Biochemist: The target is a YbhB/YbcL family Raf kinase inhibitor-like protein from Actinomycetes, with this sequence: MTPHEPAREGSIRVTGGTGDDCCVQPGVNEGDEIPRRFTCDGIDVSPPLNFTGLPEQTAELAVLVEDPDAPTGTFTHWVMWGIEPDLSGLGEGEAPTGAVQGRNDFGRRAYGGPSPPRGRSHRYVFEVLALSEPLGLAEGASAADLRRATAGKVLASGRLTGRYRRG

The starting design is an 80-residue minibinder: NEELTDALIEEKIEEYFEYQEEYASDKEDRDKLYPYVAGIAIKLASKYLGLENIEGSEEYEELAERFLARLEERREEYDQ

A model of the two together, with the target as the first chain:
């Protein structure tokens, strides 16, 4: 291995359950339908997430939830950063102490659940970013603002994709 | 300019109702679709006005407020 090999962004494993076997209460499973609880048809709370494989140098985590199947190309459901790097996940409906939420495309500083038109299945990508340094973003920043602020600072990332169809 | 912005708002409101008519079968569906479709319309309008890179700006917030106020008037007329 030569010393001139460029640095590589690492990978984070993101899962939606308790993370330890197939019989636990359901969160979001890769490629599967998102439980109604976490959608506009339920109580519209953020699902639980688990993270493993965070680099030791991680200073901060960020979470982005996006629908890539929207007419806009991408619709943002959740933007959050300032998450402590020693967390191994987020509980249902949890915004950890000290975390900062940005503005989603519903216009709110919160999670907004899947709300696709009836008969249409959309994907919802839950992305976690492990950052080399804290972000200096003001609360209420957009997903685009987060993407710009994280440029060159992402040590590792991971994704969990669920689907949802109403009706 | 204001005339261009007003025309764009009306255009996106018409697109809102076209989407709602195609995909919502009753009032419950309309109410659940409203935040999503309104969010889409505002995002598209902001893109046409060059505001997509300054989301959270005063100009973006003003557009969103004007759009939602006008949409609310049109939704009330629709439900009469």
């Amino acid at each position: 291995m030569t010393p001139h090999e460029p640095a590589r962004e690492g990978s984070i494993r993101v899962t939606g359950g308790t993370g330890d076997d197939c019989c636990v209460q359901p969160g979001v499973n890769e490629g599967d339908e998102i439980p109604r609880r976490f959608t506009c048809d339920g109580i519209d709370v953020s699902p639980p997430l688990n993270f493993t494989g965070l680099p030791e140098q991680t200073a901060e985590l960020a979470v982005l939830v996006e629908d890539p199947d929207a007419p806009t190309g991408t619709f943002t459901h959740w933007v959050m950063w300032g998450i402590e790097p020693d967390l191994s996940g987020l509980g249902e409906g949890e915004a950890p102490t000290g975390a900062v939420q940005g503005r989603n495309d519903f216009g709110r500083r919160a999670y907004g659940g899947p709300s696709p038109p009836r008969g249409r299945s959309h994907r919802y990508v839950f992305e976690v970013l492990a950052l080399s340094e804290p972000l200096g973003l003001a609360e209420g920043a957009s997903a685009a603002d987060l993407r710009r602020a994280t440029a060159g600072k992402v040590l590792a990332s991971g994704r969990l994709t669920g689907r949802y169809r109403r009706g | 300019n204001e005339e261009l912005t007003d025309a764009l708002i009306e255009e996106k409101i018409e697109e809102y109702f076209e989407y709602q008519e195609e995909y919502a079968s009753d009032k419950e569906d309309r109410d659940k679709l409203y935040p999503y479709v309104a969010g889409i319309a505002i995002k598209l309008a902001s893109k046409y006005l060059g505001l997509e890179n300054i989301e959270g700006s005063e100009e973006y917030e003003e557009l969103a407020e004007r759009f939602l106020a006008r949409l609310e008037e049109r939704r009330e007329e629709y439900d009469q």

How does it sit?

Structural biologist: Every structure and binding outcome here comes from computation, not experiment. The binder's second helix lies across target loops, with Y36 against the target's F75 and F106, and I40 against its P71, T72 and F75. Binder D29 forms salt bridges with target R118 and R166, and binder K43 with target D105. The first helix reaches target P117, while a loop and the third helix extend toward target S142 and R103.

Biochemist: What does S57E do in the binder's third helix?

Structural biologist: Predicted affinity rises. The serine has no lasting contact, whereas the longer, negative glutamate forms a salt bridge with target R109. That probably helps, although the neighbouring binder loop also rearranges its hydrogen bonds. This mutant becomes the incumbent, the best design so far and the base for further replacements.

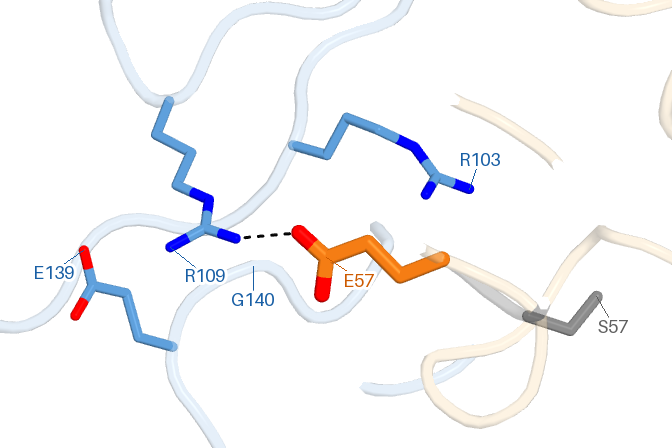
S57E near target R103, R109, E139 and G140, with the old side chain gray, the new one orange and target residues blue. The close-ups each come from a single predicted structure, whose polar contacts are dashed; the text follows the consensus of the predictions, so the two can differ.

Biochemist: And A41Y, in the second helix?

Structural biologist: Predicted affinity falls, so alanine stays. Neither side chain engages the target consistently. Hydrogen bonds from binder Y23 to target R120 and from the binder's I54 backbone to target D145 disappear, suggesting an indirect cost.

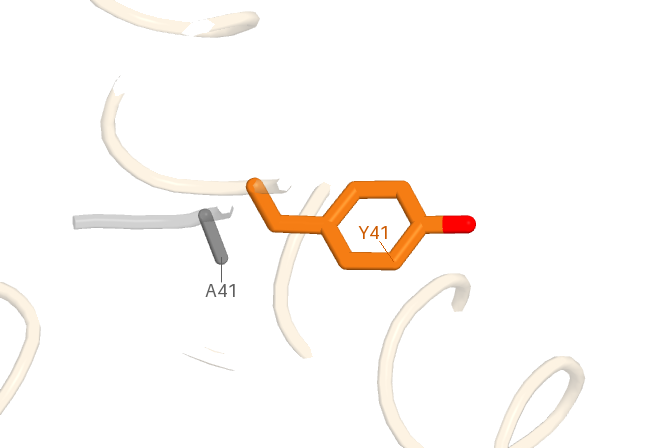
A41Y, with no target residue near enough to draw.

Biochemist: What about P35Y, I40M and L51R together?

Structural biologist: Predicted affinity decreases sharply, and the mutant is dropped. In the incumbent, P35 rests against target F106, I40 covers target P71, T72 and F75, and L51 grazes target R103. The mutant cannot be placed reliably, so its contacts cannot identify a culprit.

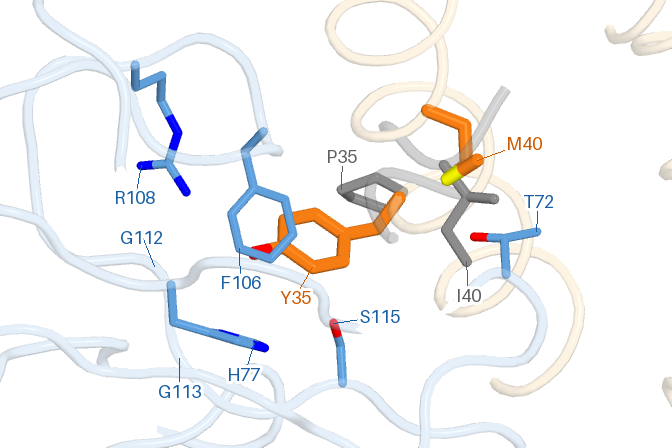
P35Y and I40M overlaid on the earlier design's pose, near target T72, F106 and S115.

Biochemist: How does L33F with I40H and E57R fare?

Structural biologist: Again predicted affinity falls steeply, with no trustworthy pose, and the incumbent stands. L33 normally meets target P117. Histidine brings polarity to I40's largely nonpolar patch, and arginine reverses the charge facing target R109. Either could hurt, but neither is isolated.

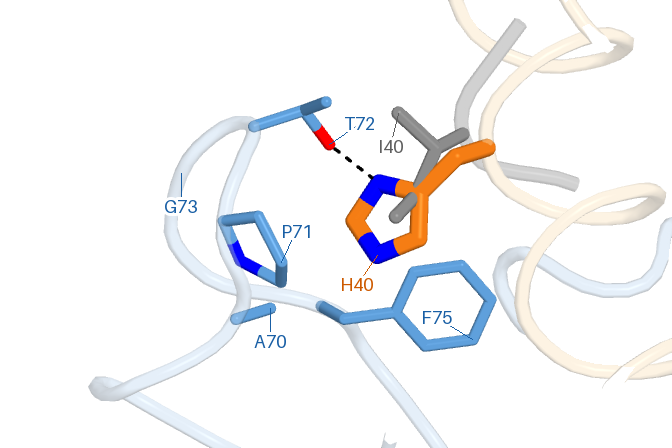
I40H beside target A70, P71, T72 and F75.

Biochemist: Suppose we take Y23N and A64R.

Structural biologist: Predicted affinity increases, and both are carried forward. In the first helix, N23 keeps the tyrosine's contact with target P117 but gives up target R120. In the third, R64 reaches where alanine could not, hydrogen bonding to the target's F106 backbone and lying against its G107. That may outweigh the loss, though the replacements share the credit.

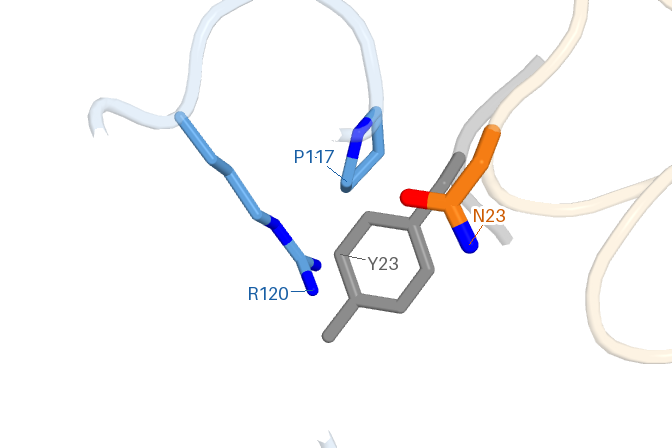
Y23N beside target P117 and R120.

Biochemist: What happens with I54E in the binder's loop?

Structural biologist: It lowers predicted affinity, so isoleucine remains. The backbone hydrogen bond to target D145 survives, but the isoleucine's close fit against that residue is lost. Glutamate also brings negative charge toward an aspartate, plausibly a poor match.

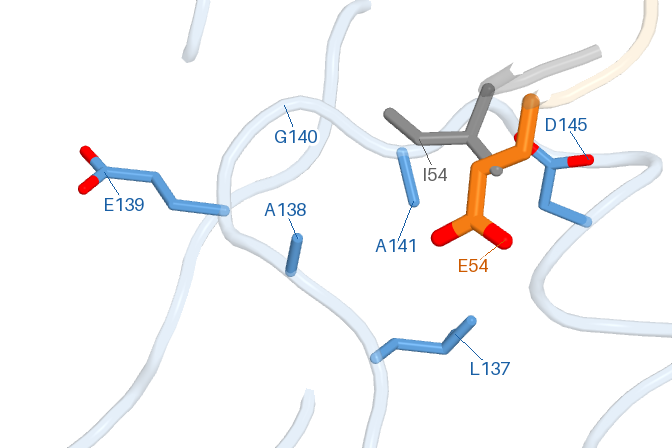
I54E near target E139, G140, A141 and D145.

Biochemist: And K43F with E52P?

Structural biologist: There is a large fall in predicted affinity, and neither is kept. F43 touches target F75 and D105, but cannot reproduce lysine's salt bridge to D105 or its hydrogen bond to the target's T74 backbone. P52 loses the backbone hydrogen bond to target S142. Binder P35, Y36 and I40 also shed contacts, so the damage seems to spread.

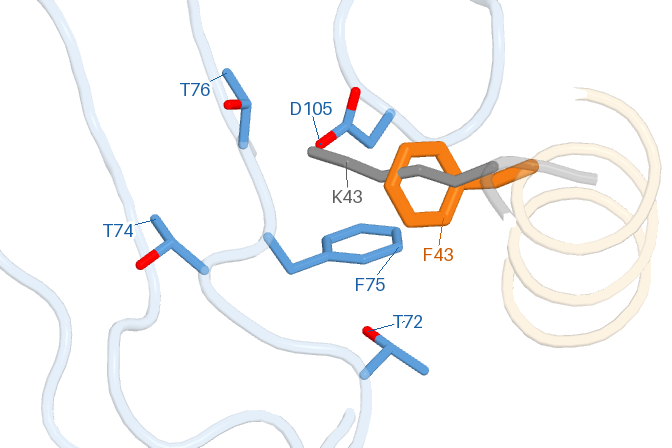
K43F among target T72, T74, F75 and D105.

Biochemist: What comes of Y36F with I40M?

Structural biologist: Predicted affinity rises, giving a new incumbent. Y36 touches target F75, F106 and S115; without the hydroxyl, F36 settles against target A70 and F75. Flexible M40 covers the same patch as isoleucine, and binder L33 gains contact with target P117. A better nonpolar fit is plausible, though I cannot separate the replacements. Methionine's presence in an earlier losing mutant evidently does not rule it out.

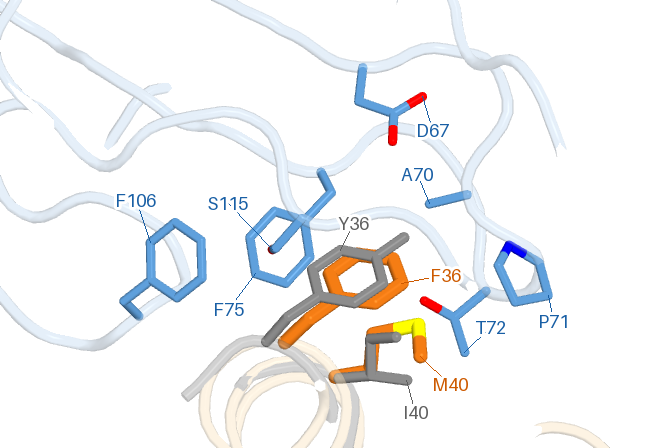
Y36F and I40M near target A70, P71, T72, F75 and F106.

Biochemist: How about K32I and L51M?

Structural biologist: Predicted affinity is essentially unchanged, so the incumbent stays. I32 keeps lysine's contact with target R166 and adds target C40. M51 only brushes target R103, losing leucine's backbone hydrogen bond to it. These effects may cancel, or each may matter little.

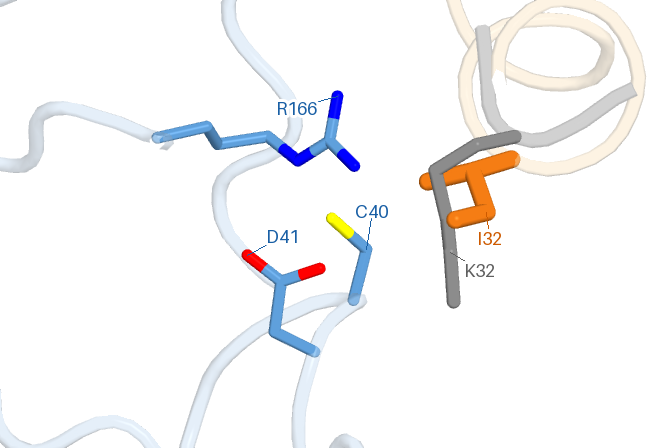
K32I near target C40, D41 and R166.

Biochemist: What if we combine K43R and N53M?

Structural biologist: Predicted affinity decreases drastically, and the mutant is set aside. Its placement is too uncertain to read contacts. N53 only skims target D145 and R148, whereas K43 bonds to target T74 and D105. Arginine preserves the charge, but its broader tip may not fit. The methionine could also be responsible.

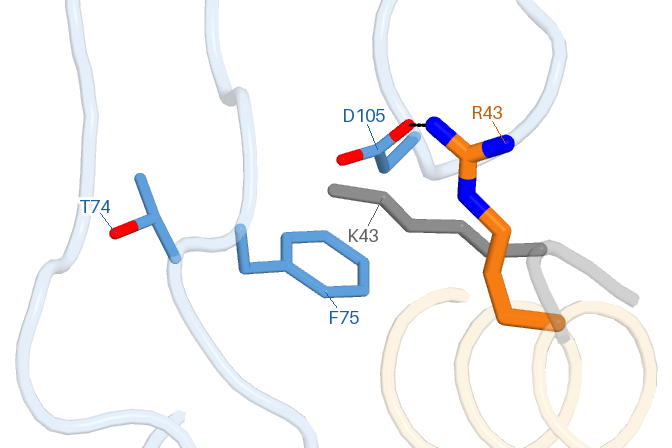
K43R beside target T74, F75 and D105.

Biochemist: And D31N, F36Y and R64H?

Structural biologist: Together they decrease predicted affinity and are discarded. Position 31 stays clear of the target either way. Y36 keeps target A70 and F75 and adds S115, while the shorter H64 retains the bond to target F106 but loses G107. The hydroxyl or the shorter reach might be costly; the contacts do not settle it.

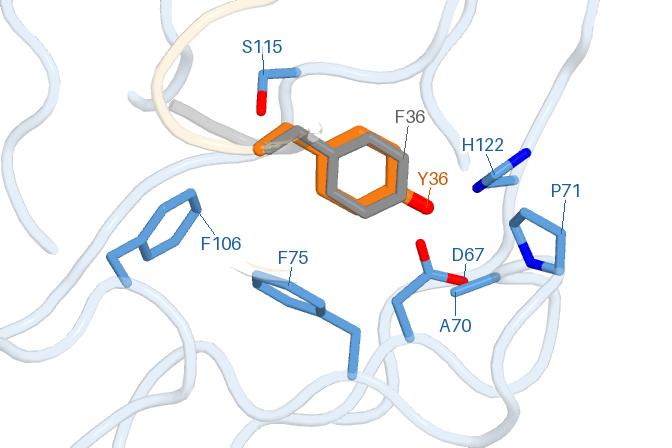
F36Y near target D67, A70, F75 and S115.

Biochemist: What do A41Y, L51F and G56S do together?

Structural biologist: Predicted affinity increases, and all three join the incumbent. Y41 now leans on target T72, which alanine does not reach. F51 loses the backbone hydrogen bond to target R103, scarcely meeting it, and position 56 remains out of contact. Since A41Y alone lost earlier, its effect may depend on its surroundings, such as neighbouring M40, or the loop replacements may supply the gain.

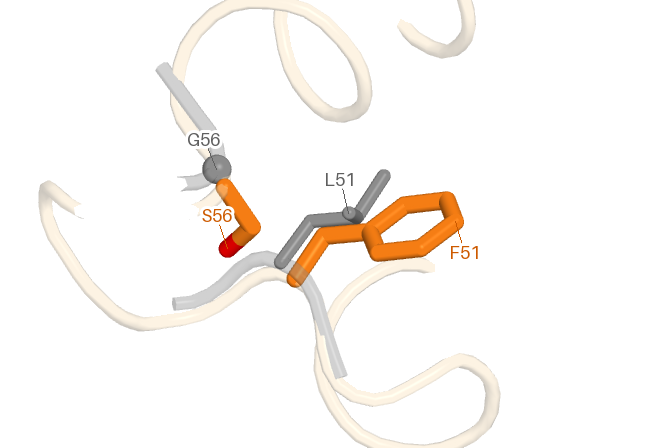
L51F and G56S, with no target residue within drawing range.

Biochemist: Where does P35M with Y60W leave us?

Structural biologist: Predicted affinity falls, and we keep the incumbent. M35 meets target F106 as proline does, and W60 adds target G107 to tyrosine's contact with target R103. These contacts do not explain the decline, though removing proline could alter the helix's shape.

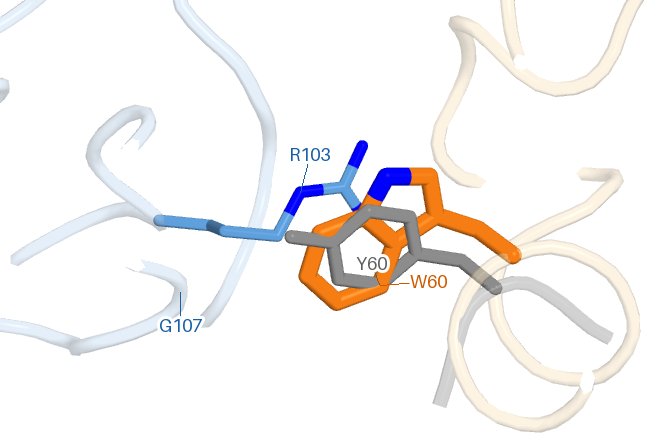
Y60W beside target R103 and G107.

Biochemist: What about F36N with E57R?

Structural biologist: Predicted affinity falls a long way, so neither is adopted. The small, polar N36 retains target F75 but loses A70. R57 hydrogen bonds to the target's E139 backbone, yet trades the salt bridge with target R109 for likely repulsion. Binder I54 also pulls away from target G140 and D145. Both replacements look unfavorable.

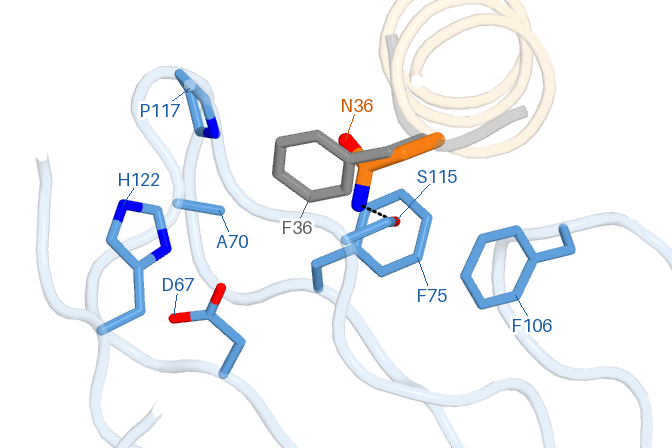
F36N near target A70, F75 and F106.

Biochemist: And E52T?

Structural biologist: Predicted affinity holds about level, and E52 stays. Threonine preserves the hydrogen bond to target S142, as suits a bond made through the backbone. Binder N53 loses its hydrogen bond to target R148 at no evident cost.

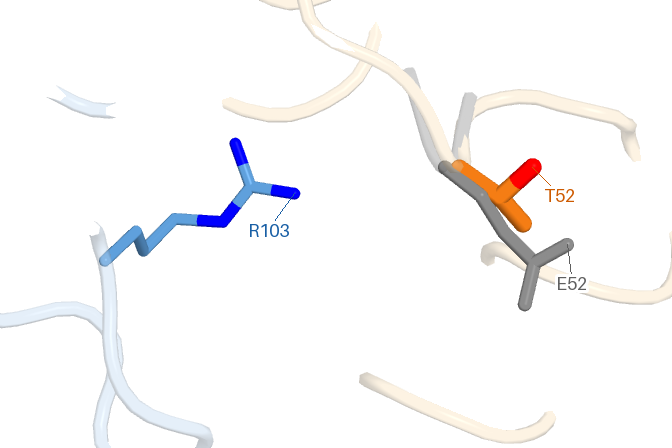
E52T with target R103.

Biochemist: Which design is best overall?

Structural biologist: The one carrying Y23N, Y36F, I40M, A41Y, L51F, G56S, S57E and A64R. Its predicted affinity is far above the start's, and its interface is confidently modelled. Its sequence is: NEELTDALIEEKIEEYFEYQEENASDKEDRDKLYPFVAGMYIKLASKYLGFENIESEEEYEELRERFLARLEERREEYDQ

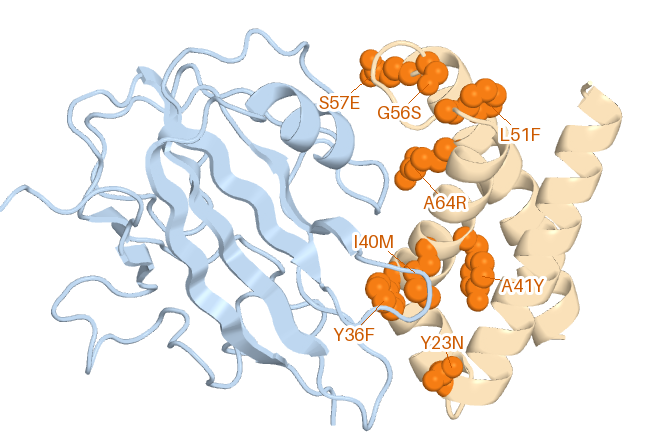
The whole final complex, with the target pale blue, the binder pale orange and side chains that differ from the start as orange spheres.

Biochemist: So what does this target want from a binder?

Structural biologist: The predictions favor nonpolar side chains at binder positions 36 and 40, here phenylalanine and methionine, over the target's A70, P71, T72 and F75, with P35 against its F106. Around these they favor complementary charges: binder D29 with target R118 and R166, binder K43 with target D105, and binder E57 with target R109. Binder R64 reaches the target's F106 backbone, and the binder's loop bonds through its backbone to target S142 and D145, with nonpolar I54 alongside.

They argue against glutamate at binder position 54. Replacing K43, or introducing N36, H40, R57 or P52, also looks risky, although that evidence comes only from combined replacements.